The starting design was a 121-residue nanobody modelled against an NPP1-type necrosis inducing-like protein from Phytophthora.

Target sequence: MLSLPHSTDAENSVVVFWDKANFAGNAVQVRRAFMGQTCYNDNVGKPSSITWKNLPTTGRFEGKSKIAFYSERSCKGIVKAWFTTGKDFPTNLALDGLNDNVKSFMLWQINEEPRVYQD

Starting nanobody: EVQLVESGGGLVKPGGSLRLSCAASGFTVSDYAMAWFRQAPGKEREFVSAIFEDGNTHYVDSVKGRFTISRDNAKNSLYLQMNSLRAEDTAVYYCAALEFPRGSRYVKRYWGQGTLVTVSS

Computed backbone of the complex, before any changes:
Amino acid sequence: MLSLPHSTDAENSVVVFWDKANFAGNAVQVRRAFMGQTCYNDNVGKPSSITWKNLPTTGRFEGKSKIAFYSERSCKGIVKAWFTTGKDFPTNLALDGLNDNVKSFMLWQINEEPRVYQD
Amino acid sequence: EVQLVESGGGLVKPGGSLRLSCAASGFTVSDYAMAWFRQAPGKEREFVSAIFEDGNTHYVDSVKGRFTISRDNAKNSLYLQMNSLRAEDTAVYYCAALEFPRGSRYVKRYWGQGTLVTVSS
């Protein structure tokens, strides 16, 4: 059963990967109807900061959702997550141990043990 | 045609205030993420502040508590209120709009011409 919220505006949800800190430089975007607990292996270049728009904001992390970025494909390796509310974006991934090294990402809507892998 | 026109720059003493304005035409400011960047002589253009479509704001740490970004949808304009100005705030300030086109992996950015802010004793 899919009890988790996901975007109802198909392809209005976007994650934007900037190649410099503080949303500077060139950027690529990934636009999808993102689903919770699903690993995305999109090629996002070598980002140093990330923004997003219209992600699901409700879930089981204090009533909210998070988006997690991983250093390896298939949602493995070093990981750090941010609330999807957009109040705090990762402005400098070097401070997070992820500079130029985001290989996958996942929307976390379960607040205890999110799935480590999309499979 | 998208145009962004900045104004309100000038010379101000340390501790002073300025309000920058950015008049937009060719699009509605509330439909886009809007931002201020600045560039000091010999330095890269750096992010200052952004306001997103939903009204959430973000600031680089060096300006938090001193600068306030806002928009006025009736006037289709973006503002930056700059208080407690310091010499290191001296720069050309640029208004920017960010477009996220459907059907492209790339973000498109529109820039104004810039307005000079000089903070000097």

Residues are numbered sequentially along each chain, not by an antibody scheme. All structures and changes in binding described here were computed predictions rather than experimental observations.

The binder's CDR3 loop lay along the target's strands, with Leu98, Phe100, Tyr106 and Val107 against target Trp18, Val16, Val28 and Ala27, respectively, and its backbone hydrogen-bonded to target Gln29 and Arg31. In CDR2, Phe52 and His58 met a patch containing target Phe23 and Phe89, while Glu53 formed a salt bridge with target Lys53. From the framework, Phe47 rested on target Asn22 and Phe23, and Glu44 paired with target Lys20. Each candidate was compared with the baseline, the best design up to that point.

## Candidate 1: His58Arg

His58Arg, in CDR2, was strongly disfavored by the calculation. The histidine ring had rested against target Phe23 and Thr91, whereas the arginine variant could not be placed reliably. A long, charged chain may have been a poor substitute for a compact ring there.

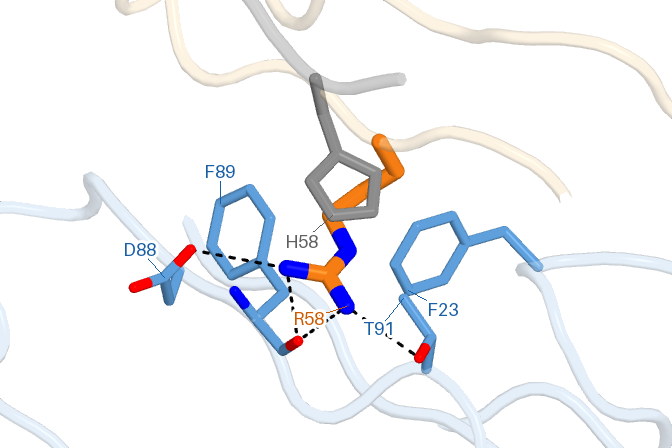
His58Arg, with the old side chain in gray, the new one in orange, and target Phe23, Asp88, Phe89 and Thr91 in blue. Throughout, dashed lines are the polar contacts of just the one model drawn; some don't hold up in repeat predictions, and the text doesn't count them.

## Candidate 2: Arg105Leu

The CDR3 swap Arg105Leu ranked far lower than the baseline. Arginine had paired its backbone with that of target Gln29 and hydrogen-bonded to the backbone of target Asn43. Leucine's side chain cannot donate a hydrogen bond, a plausible cause, although the variant gave no dependable structure to inspect.

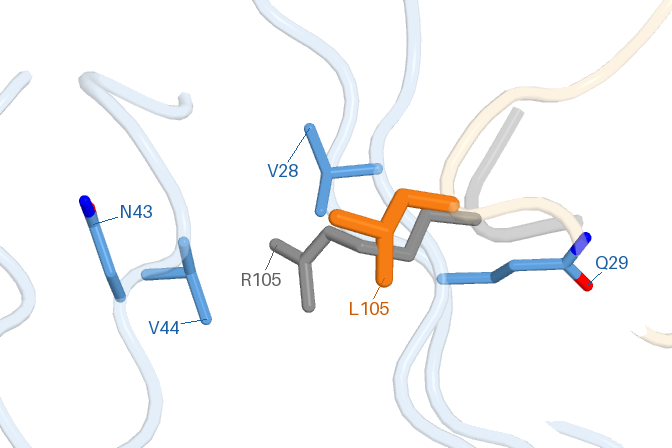
Arg105Leu beside target Val28, Gln29, Asn43 and Val44.

## Candidate 3: Phe52Tyr

With Phe52Tyr in CDR2, the design ranked lower. Phenylalanine had lain against target Thr51 and Phe89, and with tyrosine the binding arrangement became uncertain. The added hydroxyl may have crowded this contact or been costly to remove from water.

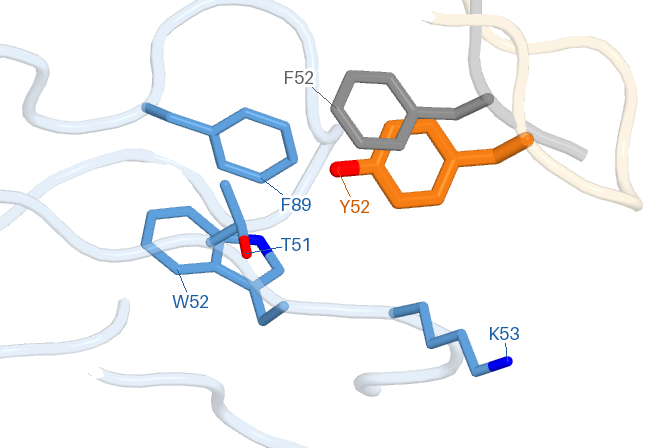
Phe52Tyr with target Thr51, Trp52, Lys53 and Phe89.

## Candidate 4: Ala33Met

The calculation favored Ala33Met, in CDR1, and this candidate became the baseline. Alanine had made no consistent contact, but methionine reached target Trp18 and Phe23. Its flexible, nonpolar chain suits aromatic surfaces and probably filled space that alanine had left open. Binder Asn56 also came against target Lys87 and hydrogen-bonded to its backbone.

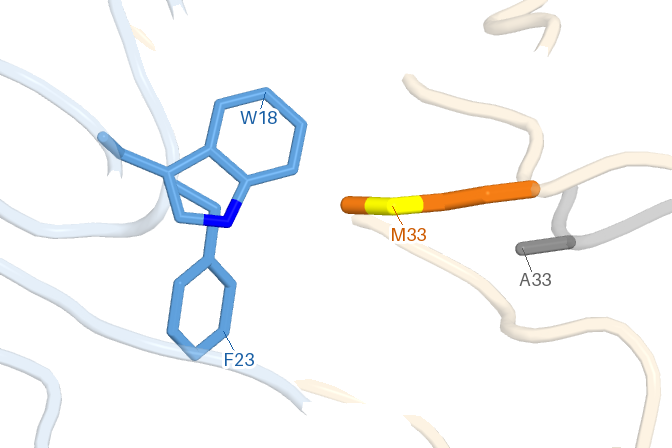
Ala33Met beside target Trp18 and Phe23.

## Candidate 5: Phe100Thr

Phe100Thr, in CDR3, ranked higher and was carried forward alongside Met33. Phenylalanine had covered target Val16 and Trp18. Threonine instead touched target Val14 and Lys53, kept the backbone hydrogen bond to target Arg31, and added side-chain hydrogen bonds to Arg31 and Lys53. A small hydroxyl-bearing residue appeared to suit these polar neighbours.

Elsewhere, binder Tyr106 and Val107 gained contact with target Gln29, while binder Asn56 lost its hold on target Lys87, so the effect extended beyond the swapped residue.

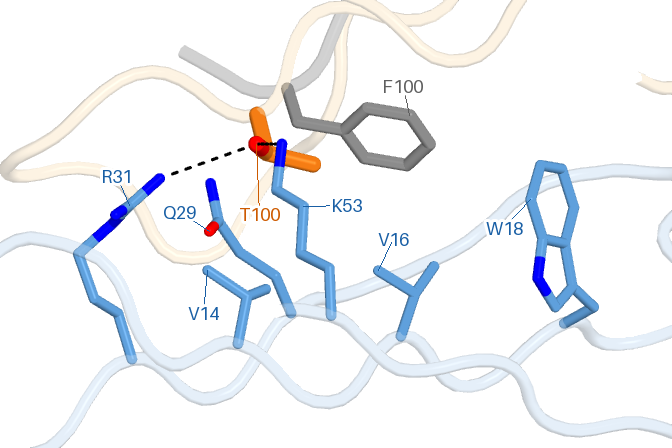
Phe100Thr among target Val14, Val16, Trp18, Gln29, Arg31 and Lys53.

## Candidate 6: Arg102Leu

Arg102Leu, also in CDR3, was disfavored. Leucine preserved the packing against target Glu11 and Arg31 and removed a positive charge close to the latter. However, it gave up arginine's hydrogen bonds to target Asn12 and the Glu11 backbone, and binder Thr100 no longer leaned on target Lys53. These losses seemingly outweighed any relief from repulsion.

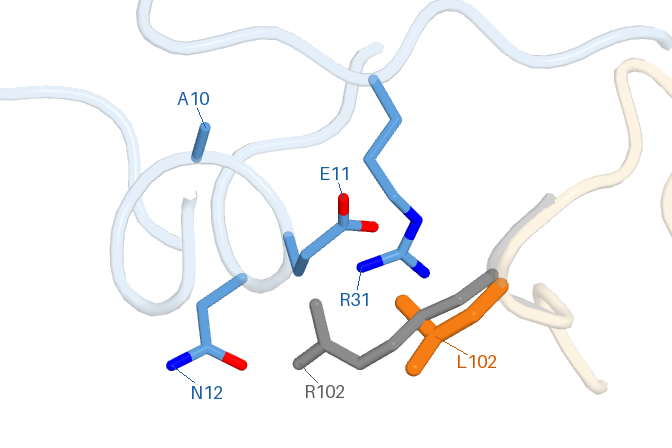
Arg102Leu with target Ala10, Glu11, Asn12 and Arg31.

## Candidate 7: Leu98Val

The CDR3 swap Leu98Val was favored, and it joined Met33 and Thr100 in the baseline. Both leucine and valine sat against target Trp18, so the visible gains lay elsewhere. Framework Phe37 reached target Ala24, and binder Val107 met target Val16 and formed a backbone pairing with target Ala27. The shorter, beta-branched side chain may have let the loop settle closer to the strands.

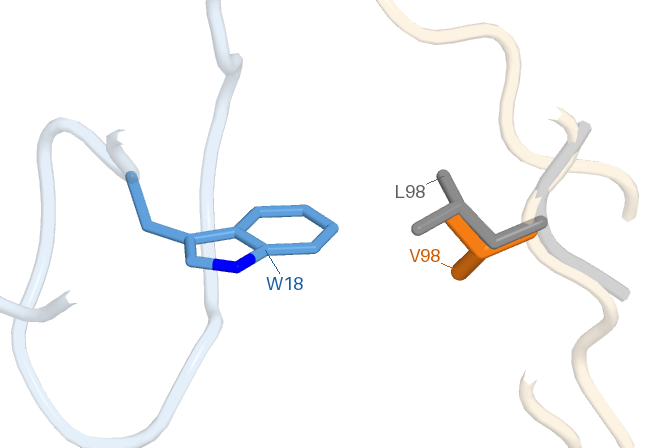
Leu98Val next to target Trp18.

## Candidate 8: Arg102Tyr

Arg102Tyr ranked lower than the updated baseline. Like arginine, tyrosine hydrogen-bonded to target Asn12 and the Glu11 backbone, and it replaced the like-charge approach to target Arg31 with a hydrogen bond. These local contacts did not explain the result. The cost may have arisen in CDR2, where Asn56 and His58 lost their packing against target Gly86 and Asp88, respectively.

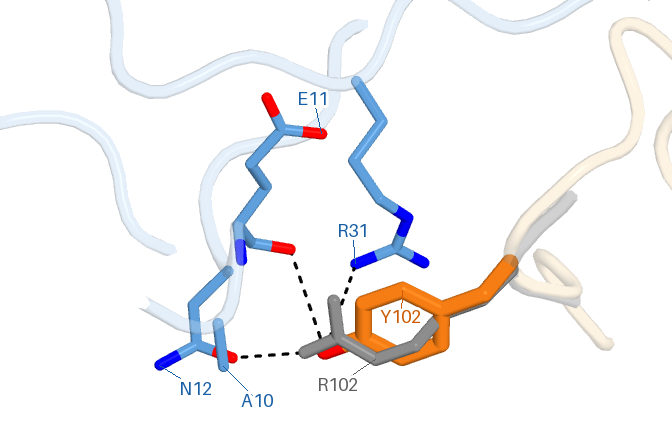
Arg102Tyr beside target Ala10, Glu11, Asn12 and Arg31.

## Candidate 9: Val107Glu

The calculation heavily disfavored Val107Glu in CDR3. Valine had nestled among target Val16, Ala27 and Gln29, with its backbone bonded to that of Ala27. No trustworthy complex emerged for glutamate, probably because it brought a charge onto a largely nonpolar patch.

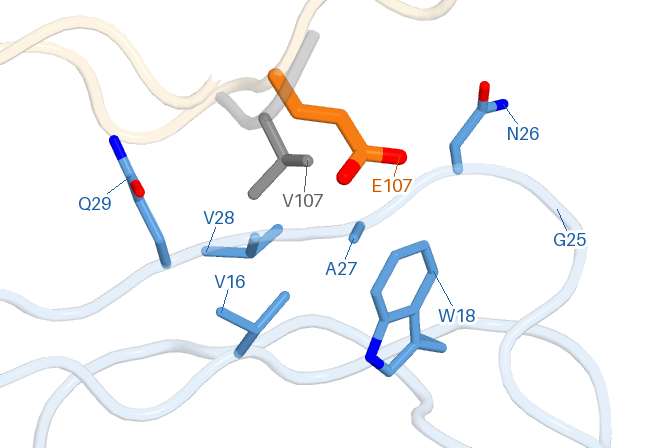
Val107Glu with target Val16, Trp18 and the stretch from Gly25 to Gln29.

## Candidate 10: His58Tyr

His58Tyr lowered the ranking. In this baseline, the CDR2 histidine lay against target Asp88 and Phe89 and hydrogen-bonded to the backbone of target Gly86. Tyrosine sat on target Phe23 and Thr91 instead, while binder Phe37 and Asn56 lost packing against target Ala24 and Gly86. The larger ring apparently could not reproduce histidine's fit against the target loop.

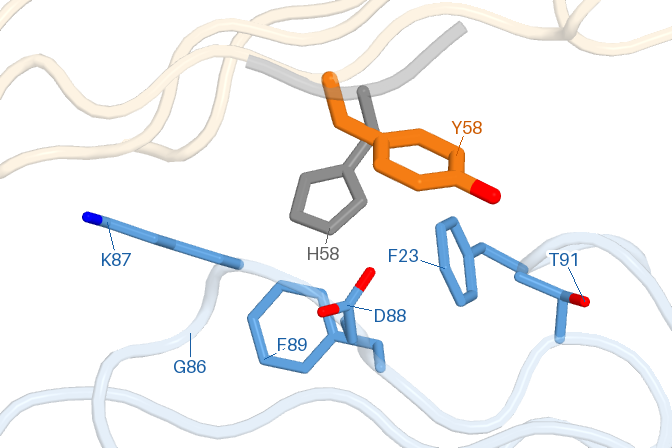
His58Tyr among target Phe23, Gly86, Lys87, Asp88, Phe89 and Thr91.

## Candidate 11: Thr100Asp

The candidate carrying Thr100Asp ranked far lower. Aspartate kept the backbone hydrogen bond to target Arg31 and formed a salt bridge with target Lys53, but lost threonine's packing against target Val14 and Lys53 and its side-chain bond to Arg31. Binder Tyr106 also lost its backbone bond to target Gln29. The charge pair may not have repaid the cost of partly burying a carboxylate.

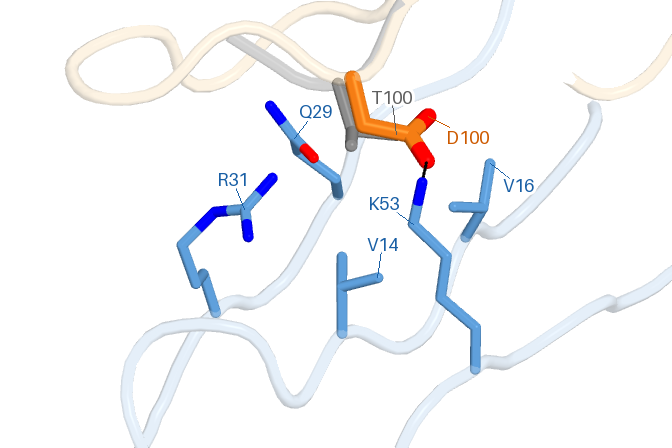
Thr100Asp with target Val14, Val16, Gln29, Arg31 and Lys53.

## Candidate 12: Pro101Phe

Pro101Phe, in CDR3, was strongly disfavored. The backbone hydrogen bond to target Gln29 survived, but the new ring found no partner. Binder Phe47 and Phe52 lost contact with target Phe23 and Thr51, respectively, and binder His58 exchanged its bond to target Gly86 for contact with Thr91. Proline's rigidity may have held CDR3 in a shape that seated the rest of the binder.

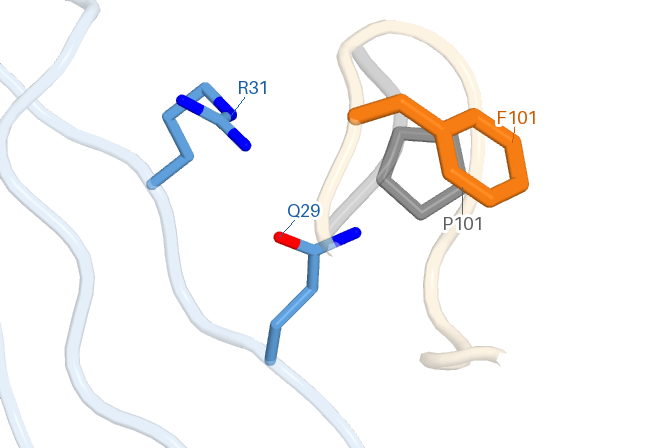
Pro101Phe beside target Gln29 and Arg31.

## Candidate 13: Thr100Glu

Thr100Glu fell far below the baseline in rank. Glutamate touched target Val16 and formed a salt bridge with target Lys53, yet lacked threonine's contact with target Val14 and its side-chain bond to Arg31. Binder Asn56 also lost its hydrogen bonds to the target backbone at Thr85 and Gly86. As with aspartate, an acid seemed ill suited here despite the basic neighbours.

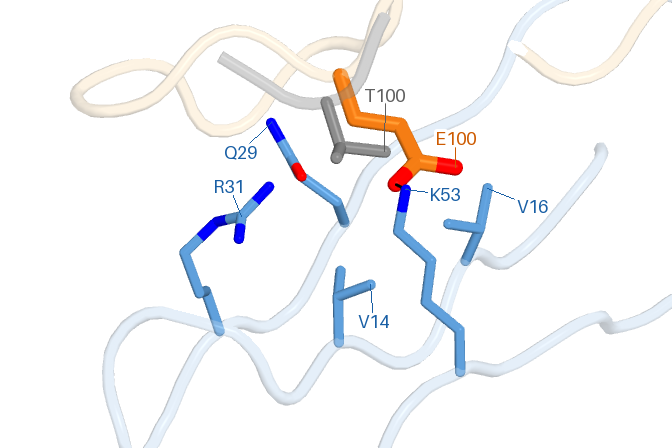
Thr100Glu among target Val14, Val16, Gln29, Arg31 and Lys53.

## Candidate 14: Thr100Val

The calculation disfavored Thr100Val. Valine resembles threonine in shape but has a methyl in place of the hydroxyl. It retained the backbone bond to target Arg31 and packed against target Val16 and Gln29, without the side-chain hydrogen bonds to Arg31 and Lys53. This suggested that the hydroxyl itself mattered, although framework and CDR2 contacts shifted too.

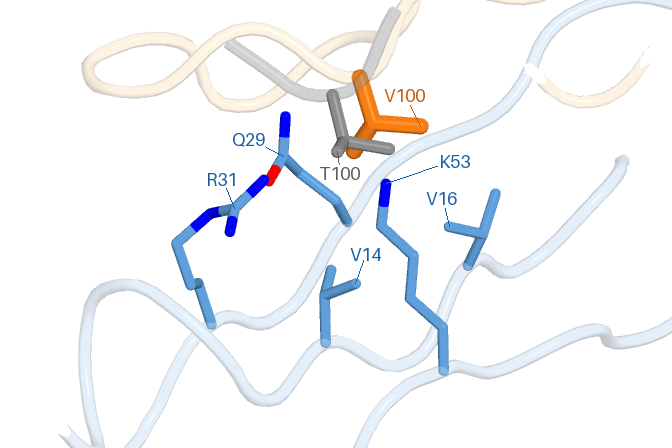
Thr100Val beside target Val14, Val16, Gln29, Arg31 and Lys53.

## Candidate 15: Thr100Lys

With Thr100Lys, the design ranked much lower. Its position on the target was too uncertain for contacts to be assigned. Where threonine had hydrogen-bonded to target Arg31 and Lys53, a long, positive side chain would be expected to meet both repulsion and crowding.

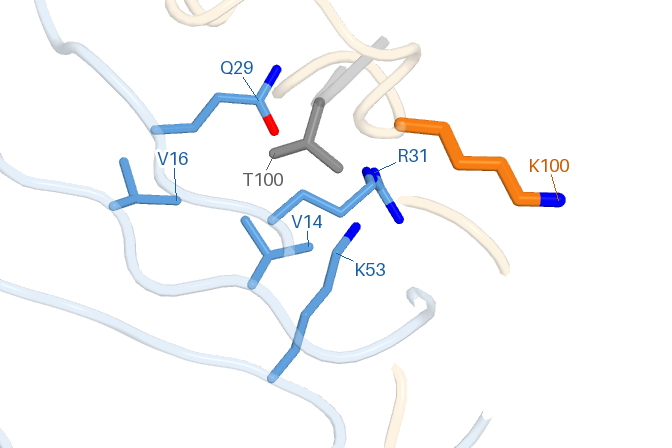
Thr100Lys laid onto the earlier design's pose, with target Val14, Val16, Gln29, Arg31 and Lys53.

## Candidate 16: Asn56Ser

The CDR2 swap Asn56Ser was disfavored. Asparagine had hydrogen-bonded to the target backbone at Thr85 and Gly86 and lain against Gly86 and Lys87. Serine kept only the Lys87 contact, presumably being too short to bridge to that backbone. Nearby, binder His58 lost its contacts with target Gly86, Asp88 and Phe89.

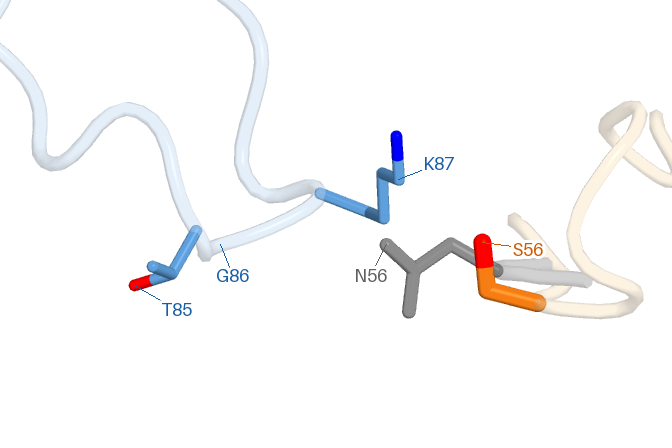
Asn56Ser with target Thr85, Gly86 and Lys87.

## Candidate 17: Ser104Gly

Ser104Gly, in CDR3, ranked lower. Both residues bonded to target Gln29 through their backbone, so the direct contact did not account for the difference. Glycine may have loosened the loop and altered how the binder sat, since binder Asn56 and His58 both lost their hydrogen bonds to target Gly86.

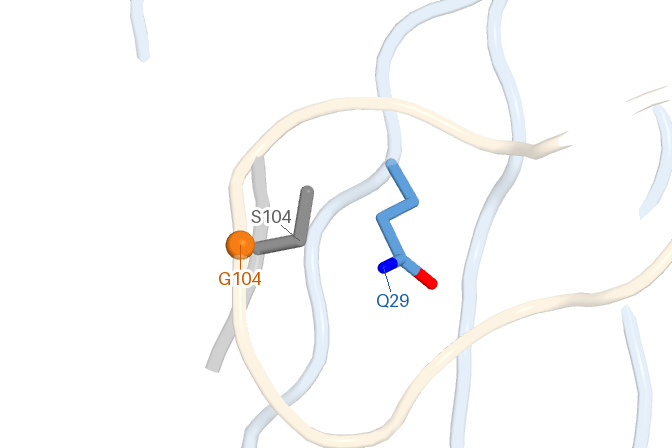
Ser104Gly next to target Gln29.

## Candidate 18: Phe52Gln

Phe52Gln was disfavored by the calculation. In this baseline, the CDR2 phenylalanine spanned target Phe23, Thr51 and Phe89. Glutamine reached only Phe89, and binder His58 lost contact with target Asp88. Together with the tyrosine result, this pointed to a preference for a wholly nonpolar ring.

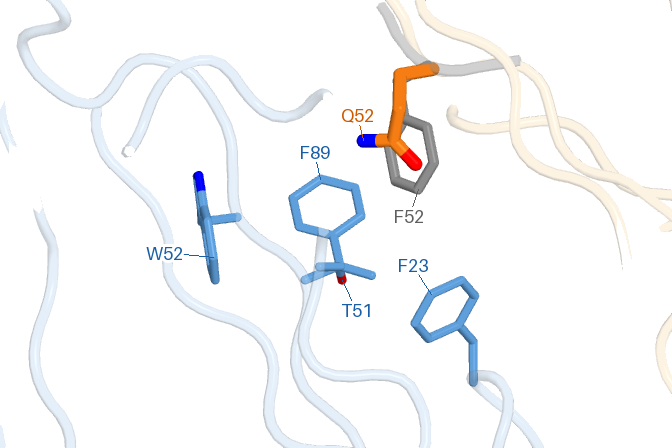
Phe52Gln among target Phe23, Thr51, Trp52 and Phe89.

## The highest-ranked design

The best design of the series combined Ala33Met + Leu98Val + Phe100Thr. It ranked far higher than the starting nanobody, and its interface was predicted with confidence.

Final nanobody: EVQLVESGGGLVKPGGSLRLSCAASGFTVSDYMMAWFRQAPGKEREFVSAIFEDGNTHYVDSVKGRFTISRDNAKNSLYLQMNSLRAEDTAVYYCAAVETPRGSRYVKRYWGQGTLVTVSS

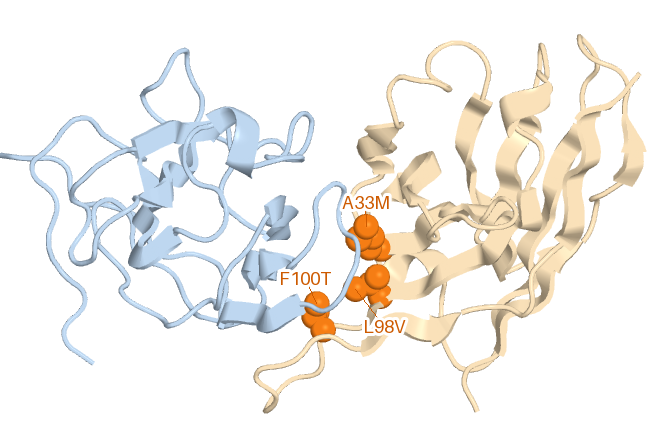
The whole final complex, with the target in pale blue, the binder in pale orange, and the side chains that differ from the start as orange spheres.

The predictions favored a binder whose CDR3 backbone hydrogen-bonded to target Ala27, Gln29 and Arg31, with nonpolar side chains covering the adjoining surface. On the binder, that meant compact valines at 98 and 107 against target Trp18 and Val16, and methionine at 33 and phenylalanine at 52 around target Phe23, supported by framework Phe37 and Phe47.

Among the binder's polar positions, 100 was best served by small, neutral threonine, which hydrogen-bonded to target Arg31 and Lys53. Asn56 and His58 held the target loop from Thr85 to Phe89, while arginines at 102 and 105 reached target Asn12 and Asn43 and outranked the replacements tried. Pro101 and Ser104 were also preferred, possibly for maintaining loop shape.

The predictions weighed most heavily against a charge of either sign at binder position 100, an acid at 107, arginine at 58, leucine at 105 and phenylalanine at 101, and more moderately against added polarity at 52. Even beside the target's basic residues, they favored a closely fitting, neutral hydrogen-bonding group at position 100 over a new salt bridge.